# Mutating a minibinder against a PadR family regulator

The target is a PadR family transcriptional regulator from Acidobacteriota, or possibly one domain of it: MTSLPDTVTREILLSFWKVHILHHAEERVIYGQWIANELRRHGYNISPGTLYPLLKRMELNGWLKCSQSPRAGAHARKEYRLTKEGARILTLIRAQVEQLYREVVEEVRDYRRRASPTR

The starting design is a minibinder of 94 residues: GLSREEKVEIAKRIIRKEAEYLEKKAKENGVDFKFDDDMEKFFSKLIESGVSDLSSLASFDFSSFVASLSPSSQLLLGLLLLNVVHVLQFFSDD

The two are predicted to dock like this:
Amino acid sequence: MTSLPDTVTREILLSFWKVHILHHAEERVIYGQWIANELRRHGYNISPGTLYPLLKRMELNGWLKCSQSPRAGAHARKEYRLTKEGARILTLIRAQVEQLYREVVEEVRDYRRRASPTR
Amino acid sequence: GLSREEKVEIAKRIIRKEAEYLEKKAKENGVDFKFDDDMEKFFSKLIESGVSDLSSLASFDFSSFVASLSPSSQLLLGLLLLNVVHVLQFFSDD
């Protein structure tokens, strides 16, 4: 934290939150309270004022589909399901994470070998 | 051991390889993503600045740049940014 500006941290966190939301929406119908608790379990204290606009934007992007649950009785909740477009995005994200590990490890290692003193 | 110039070149190559891979995968999956000249310039400046001092990244206007991108590009840019930060932190840990 002290070595990394808050604006950079925020952009990375927003991406992580979107990835987690998409991941869980693939496995189940999700809702705001549930995903807030899940993110908190991973150490992210996302506020409702941040989370619900994020979910709305993901719906408008076409990645999530929103409905209201009739099973909530008098407290109907917005439920979110992964769309076909959301599934395509999630597939790309998984490929990106796999590639990130390979490139970071392999490229840094290769440059260290070439830059090693031979003198 | 690595010079500043060598660290910059390594980071730029890693980001370019990831971006090219993502463009290929995005095309295969029907996702709108393109790593254009503006993105390359933006990341190049981030890398050059951040290799010397990570705190210098605070001067970059991420909000304006991100807002100019498609929703898919916004998400993928955040993960590319994560990659840049990890590489720069690796060099800091020497």
């Amino acid at each position: 934290m002290t070595s990394l500006p808050d604006t950079v941290t925020r952009e990375i966190l927003l991406s992580f939150w979107k990835v987690h939301i998409l991941h869980h929406a693939e496995e189940r119908v999700i809702y705001g309270q549930w995903i807030a608790n899940e993110l908190r379990r991973h150490g992210y204290n996302i506020s409702p004022g941040t989370l619900y606009p994020l979910l709305k934007r993901m719906e408008l992007n076409g990645w999530l589909k929103c409905s209201q649950s009739p099973r909530a009785g008098a407290h109907a909740r917005k439920e979110y399901r992964l769309t076909k477009e959301g599934a395509r995005i999630l597939t790309l994200i998984r490929a990106q994470v796999e590639q990130l590990y390979r490139e970071v490890v392999e490229e840094v290692r290769d440059y260290r070998r070439r830059a090693s003193p031979t003198r | 051991g690595l010079s500043r110039e060598e660290k910059v070149e390594i980071a730029k190559r890693i980001i370019r390889k990831e971006a090219e891979y993502l463009e290929k995968k995005a095309k295969e999956n029907g996702v709108d993503f393109k790593f254009d000249d503006d993105m390359e310039k933006f990341f190049s400046k981030l890398i050059e600045s951040g290799v010397s001092d990570l705190s210098s990244l605070a001067s970059f206007d991420f909000s304006s740049f991100v807002a100019s991108l498609s929703p898919s590009s916004q998400l993928l840019l955040g993960l590319l940014l994560l990659n840049v930060v990890h590489v720069l932190q690796f060099f800091s840990d020497d």

The site is mostly helical. Binder helix 5 lies on a hydrophobic surface that includes target I12, F16, W63, I93 and L100. Binder helix 1 follows the target from L92, past Q96 and Q99, to the acidic E103 and E107, while helices 3 and 4 meet the target near P5 and V8.

All structures here are computed, and each effect reflects how a prediction model rates the interface, with nothing measured. Each step mutates the working design, the best so far, and is compared with it. Residues belong to the binder unless marked as the target's.

## Step 1: K17Y + V85M

K17 in helix 1 touches target E103 and forms a salt bridge with target E107; V85 in helix 5 rests on target L4 and I12. The predicted effect is strongly negative, and the pair is dropped. The variant cannot be placed reliably, so a lost charge pair and crowding by methionine are only possible explanations.

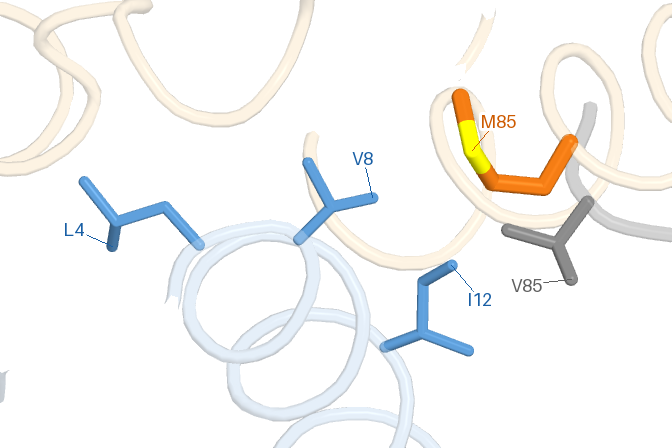
V85M beside target L4, V8 and I12, with the old side chain gray, the new one orange and target residues blue. Each close-up shows one of several predicted models, with close polar atoms joined by dashes; the description keeps to bonds found in a majority of the models.

## Step 2: N29Q

N29, at the end of helix 1, just grazes target R88 and T91. The mutation is predicted to be neutral and is not kept. The longer glutamine reaches target T91 and makes a backbone hydrogen bond with target R88, but these peripheral contacts apparently add little.

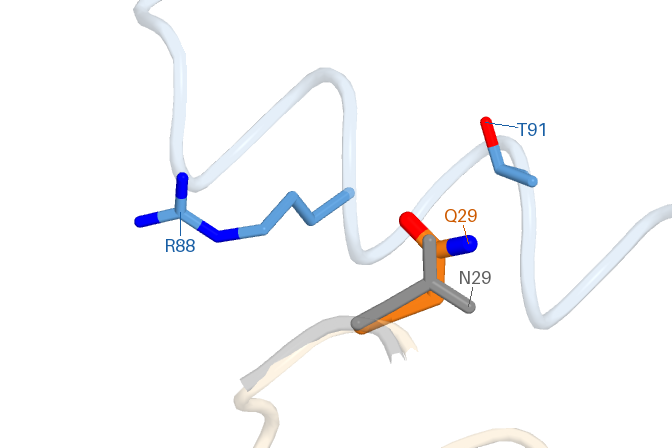
N29Q with target R88 and T91.

## Step 3: A26V + L57R

A26 in helix 1 lightly touches target L92, and L57 in helix 3 covers target P5 and V8. Predicted affinity decreases, so the starting design stays. No dependable pose emerges. Arginine may suit that nonpolar patch poorly, though the added bulk of valine could also be responsible.

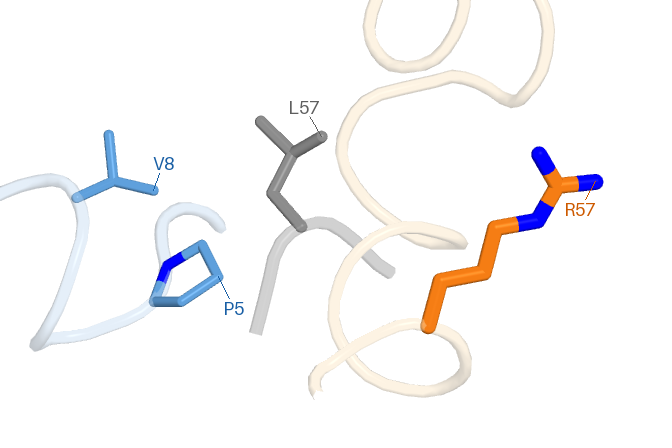
L57R, laid onto the earlier design's pose, with target P5 and V8.

## Step 4: L22A

L22 in helix 1 lies against target L92 and Q96. The variant is expected to be a stronger binder and becomes the working design. Alanine hardly reaches either residue, but E18 gains a backbone hydrogen bond with target Q96 and L76 meets target I93, while L82 leaves target F16. Removing bulk may let the two helices settle more favorably.

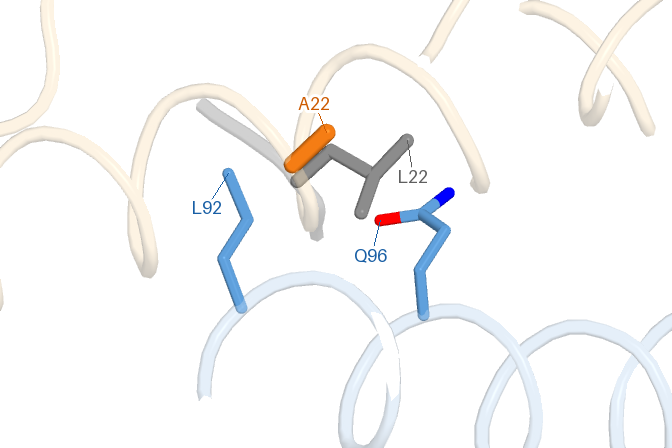
L22A with target L92 and Q96.

## Step 5: E18Q

E18 in helix 1 hydrogen-bonds to target Q96 and touches target L100. Predicted affinity is essentially unchanged, and glutamate stays. Glutamine preserves those contacts, bonds to the backbone of target Q99 and reaches target E103, so a richer set of contacts need not mean a better design.

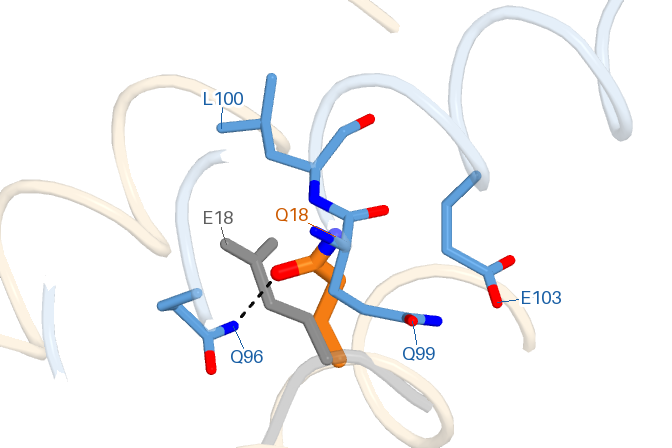
E18Q among target Q96, Q99, L100 and E103.

## Step 6: N29Q + L82A

N29 still skims target R88 and T91, and L82 in helix 5 sits on target I12. The predicted effect is positive, and both mutations are carried forward. Q29 repeats its contacts from step 2, and A82 still reaches target I12. N29Q alone was neutral, which points toward the smaller side chain at 82, although that test preceded L22A.

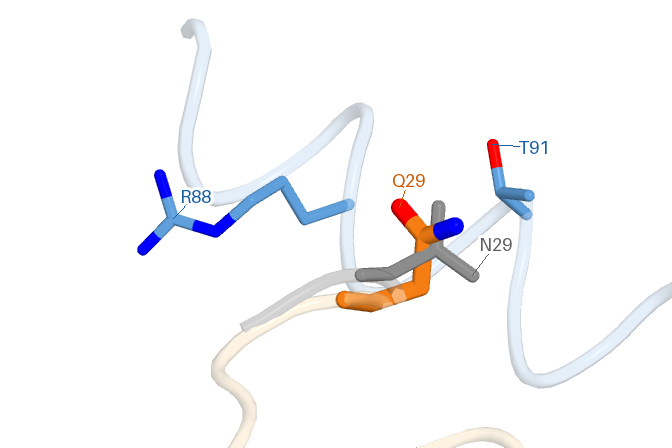
N29Q beside target R88 and T91.

## Step 7: E18Q

E18 now lies close to the like charge of target E103, while contacting target Q96 and L100. The mutation is again predicted to be neutral and is left out. Glutamine removes the charge and adds a hydrogen bond to target Q96, while A26 loses target L92. Any repulsion seems to cost little.

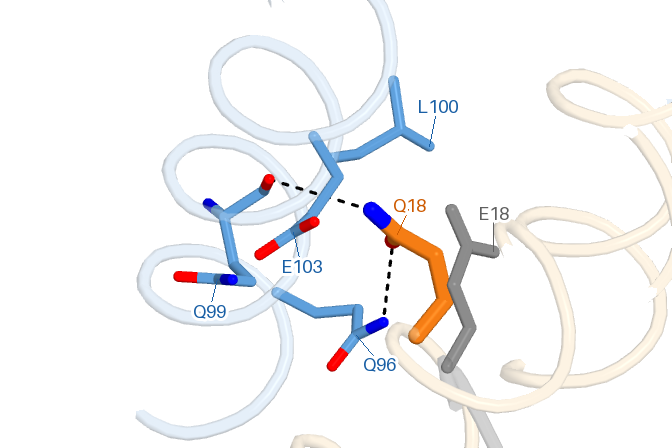
E18Q with target Q96, Q99, L100 and E103.

## Step 8: K17R

K17 leans on target E103, at this stage without a salt bridge. Predicted affinity holds about level, so lysine remains. Arginine bridges to both target E103 and E107, but such pairs may barely repay the cost of shedding water.

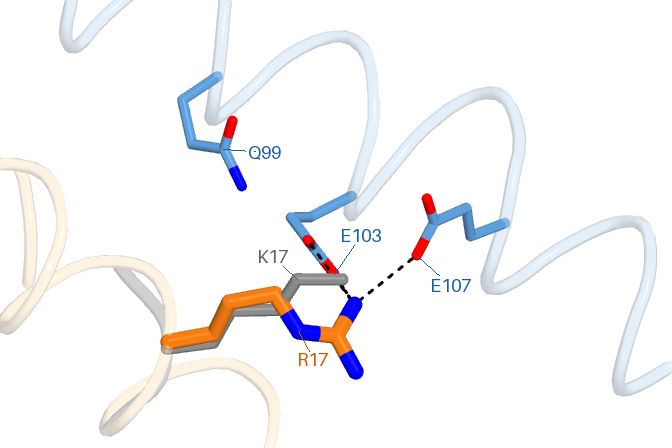
K17R near target Q99, E103 and E107.

## Step 9: Y21R + L75N + L81I

Y21 in helix 1 spans target A95, Q96 and Q99. In helix 5, L75 nestles among target S15, K18, W63 and I93, and L81 meets target V8 and I12. The combination is predicted to be highly deleterious and is discarded. No trustworthy pose results. A polar asparagine in the largely hydrophobic seat of L75 is a plausible cause, but the three mutations cannot be separated.

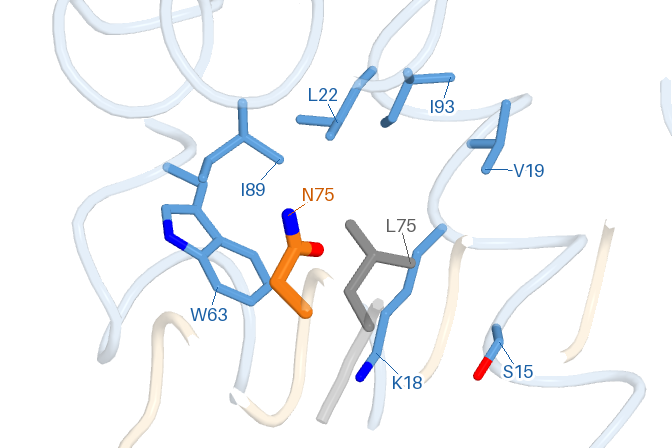
L75N amid target residues including S15, K18, W63 and I93.

## Step 10: Y21I + K25Y

Y21 covers target A95, Q96 and Q99, and K25, one turn along, touches target A95. This variant is expected to be a weaker binder and is set aside. I21 retains only target Q99, and Y25 contacts target L92 and A95. K17 loses target E103 and A26 loses target L92, suggesting that the redistributed bulk shifts helix 1.

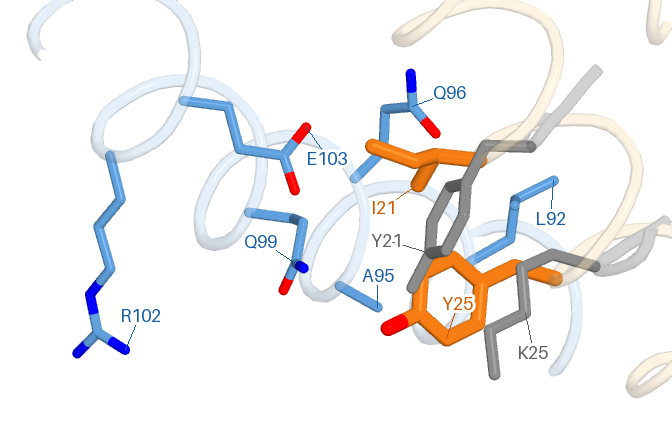
Y21I + K25Y with target residues including L92, A95, Q96 and Q99.

## Step 11: Y21Q

The same tyrosine, lying over target A95, Q96 and Q99, now changes alone. The predicted effect is neutral, and Y21 stays. Glutamine makes only glancing contacts, while others rearrange: A22 meets target Q96, for example, and K17 leaves target E103. The ring appears dispensable here.

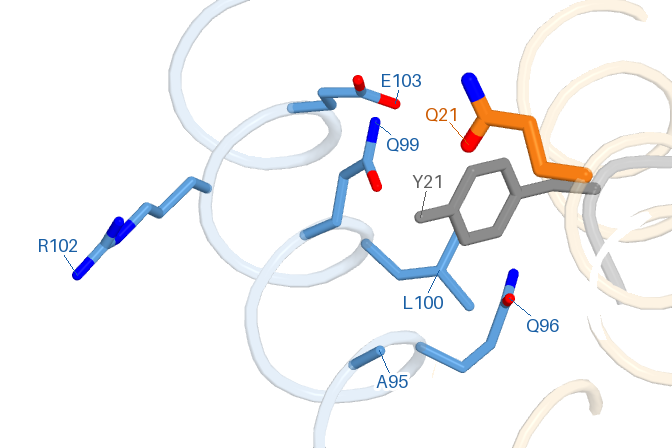
Y21Q with target residues including A95, Q96, Q99 and E103.

## Step 12: E18R

E18 has a backbone hydrogen bond with target Q96 and lies against target L100 and E103. Reversing its charge leaves predicted affinity much the same, and the mutation is not adopted. Arginine bonds to the backbone of target Q96 and runs along target Q99 and L100. Acid, amide and base all fare alike, so charge seems unimportant here.

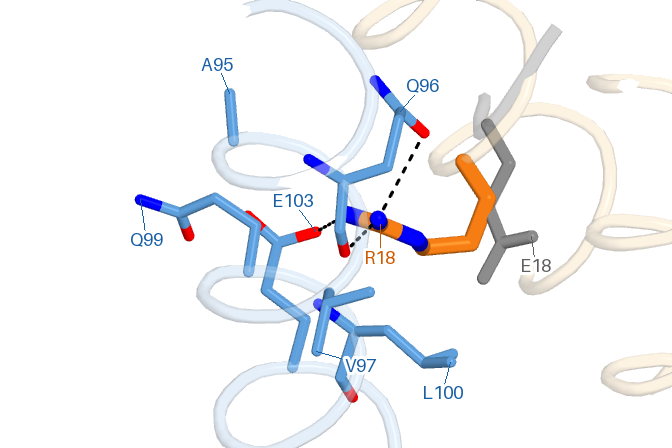
E18R with target residues including Q96, Q99, L100 and E103.

## Step 13: V66M + V85W

V66 in helix 4 scarcely reaches target E11, while V85 fits against target L4 and I12. The predicted effect is negative, and both valines stay. M66 engages target E11, but W85 loses target I12 and A58 loses target P5. Tryptophan may be too large for this spot, which would fit step 1, though neither step isolates position 85.

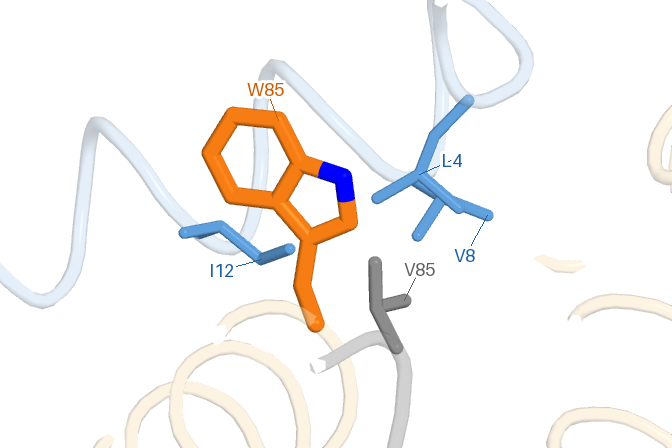
V85W beside target L4, V8 and I12.

## Step 14: K17Y + L57Y

K17 contacts target E103, and L57 contacts target P5. The pair is predicted to be deleterious and is rejected. Y17 only brushes target E103, Y57 finds no lasting partner, and A58 and V85 come away from target P5 and I12, respectively. Neither ring seems to replace what it displaces, and either could account for the loss.

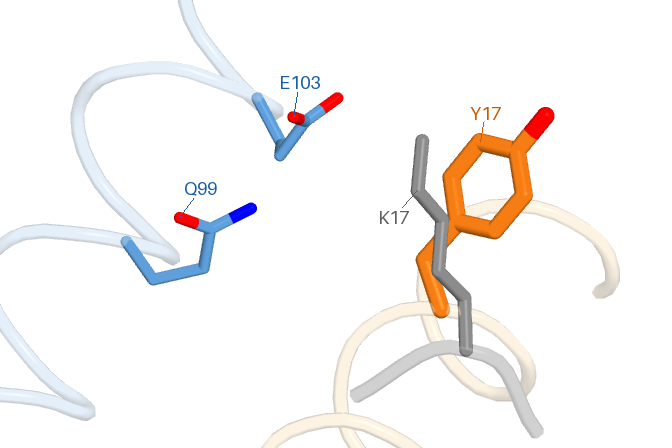
K17Y near target Q99 and E103.

## Step 15: I14K + N83L

The nonpolar I14 in helix 1 faces the acidic target E107, and the polar N83 in helix 5 faces the nonpolar target L100. Predicted affinity increases, and both mutations join the working design. K14 forms a salt bridge with target E107, and L83 rests on target L100. Each now matches its partner's chemistry, a likely reason for the gain, though their shares are unknown.

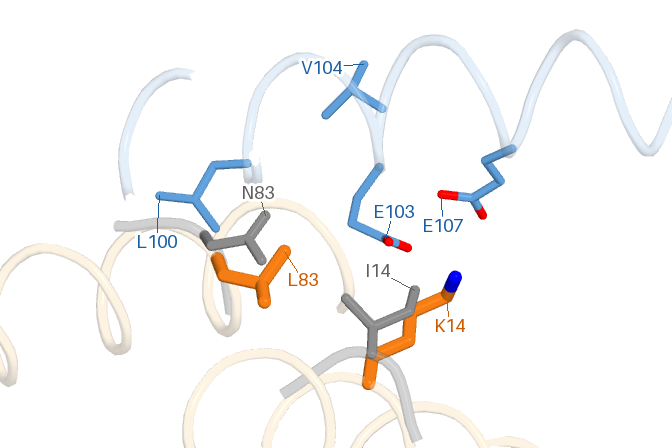
I14K + N83L with target L100, E103, V104 and E107.

## Step 16: K17R + S72A + L76I

K17 now has a salt bridge with target E103. In helix 5, S72 grazes target W63 and I89, and L76 presses on target I93 and Q96. The trio is predicted to be beneficial and is kept. R17 and A72 repeat the old contacts, while I76 only skims target L92 and I93, so the contacts do not explain the gain. K17R alone was neutral on an earlier design; alanine's preference for helices is one possible contribution.

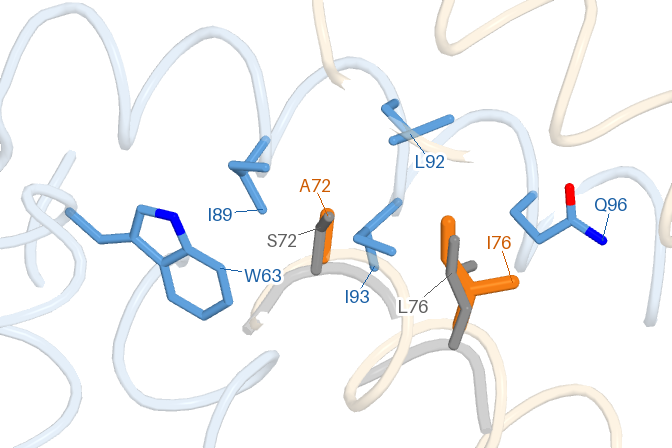
S72A + L76I with target W63, I89, L92, I93 and Q96.

## Step 17: L80K + L83M

In helix 5, L80 has marginal contact with target Q96, and L83 lies on target L100. Predicted affinity decreases sharply, and both leucines remain. The binder's placement becomes uncertain. Lysine might disturb hydrophobic packing around this central helix, or methionine might fit target L100 less well.

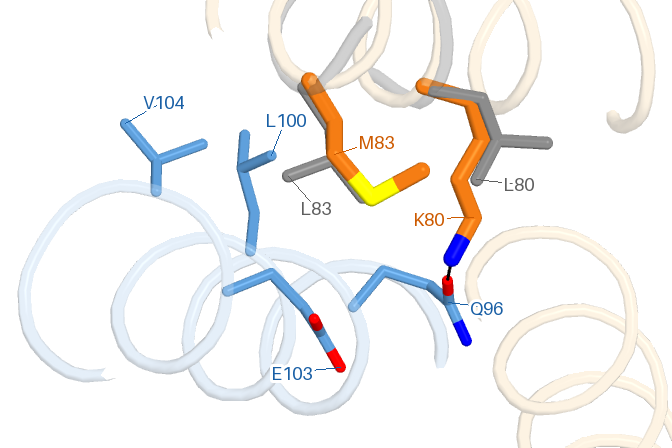
L80K + L83M with target Q96, L100, E103 and V104.

## Step 18: Y21Q + V31M

Y21 lies over target A95, Q96 and Q99, and V31, in the loop after helix 1, touches target R88, I89 and L92. The variant is expected to be a weaker binder and is not retained. M31 keeps the same partners, while Q21 has only faint contacts. The earlier neutrality of Y21Q casts suspicion on methionine, but the background has since changed.

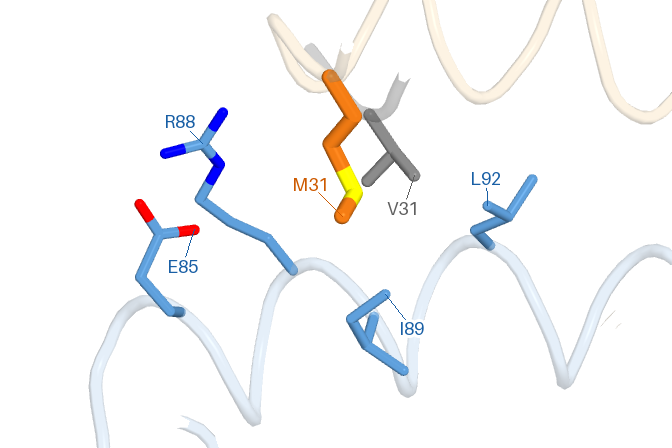
V31M with target E85, R88, I89 and L92.

## Step 19: L69Y + F90K

L69, in the loop before helix 5, has no persistent target contact, and F90 in that helix rests on target V108 and Y111. The predicted effect is positive, and both mutations are adopted. Y69 also lacks a steady partner, and K90 just approaches target E107. Elsewhere, Q29 gains target L92 and I76 makes a backbone hydrogen bond with target Q96, while L57 and F62 leave target V8. Attraction to the acidic patch or a small reseating may help, but the contacts give no clear explanation.

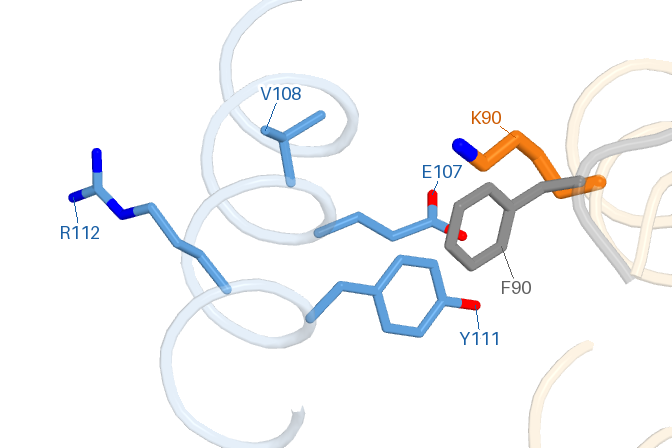
F90K with target E107, V108, Y111 and R112.

## The resulting design

The best design overall comes from step 19 and is predicted to bind far better than the start. It carries I14K + K17R + L22A + N29Q + L69Y + S72A + L76I + L82A + N83L + F90K.

Its sequence is: GLSREEKVEIAKRKIRREAEYAEKKAKEQGVDFKFDDDMEKFFSKLIESGVSDLSSLASFDFSSFVASYSPASQLILGLLLALVVHVLQKFSDD

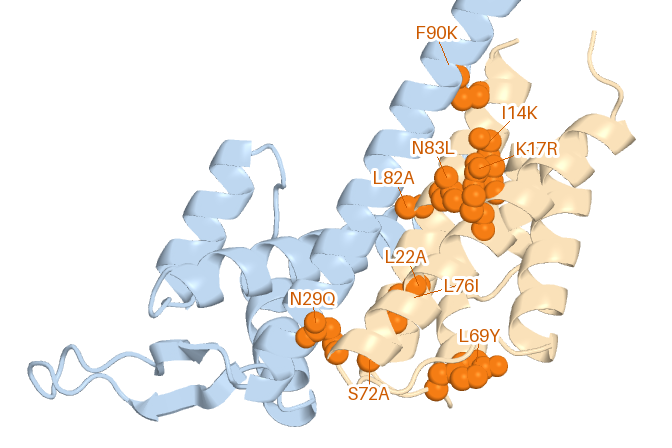
The whole final complex, with the target pale blue, the binder pale orange and side chains that differ from the start as orange spheres.

## What this target wants from a binder

The predictions favor a hydrophobic face of small and medium side chains on helix 5. L75, I76 and L79 cover the region around target W63, L92 and I93; L81, A82 and V85 gather at target I12; and L83 meets target L100. Nonpolar V31 and L57 flank this core.

On helix 1, they favor basic residues at 14 and 17, both of which end up bridging to target E103, and alanine over leucine at 22, the only gain traced to a single mutation. Position 18 accepts long polar side chains regardless of charge, and glutamine at 29 fits along target R88 and T91.

The predictions disfavor variants with polar or charged residues at 75 or 80, larger side chains at 31, 57 or 85, or tyrosine at 17 or 25. Each of these warnings comes from combined mutations, so none is established for one position alone.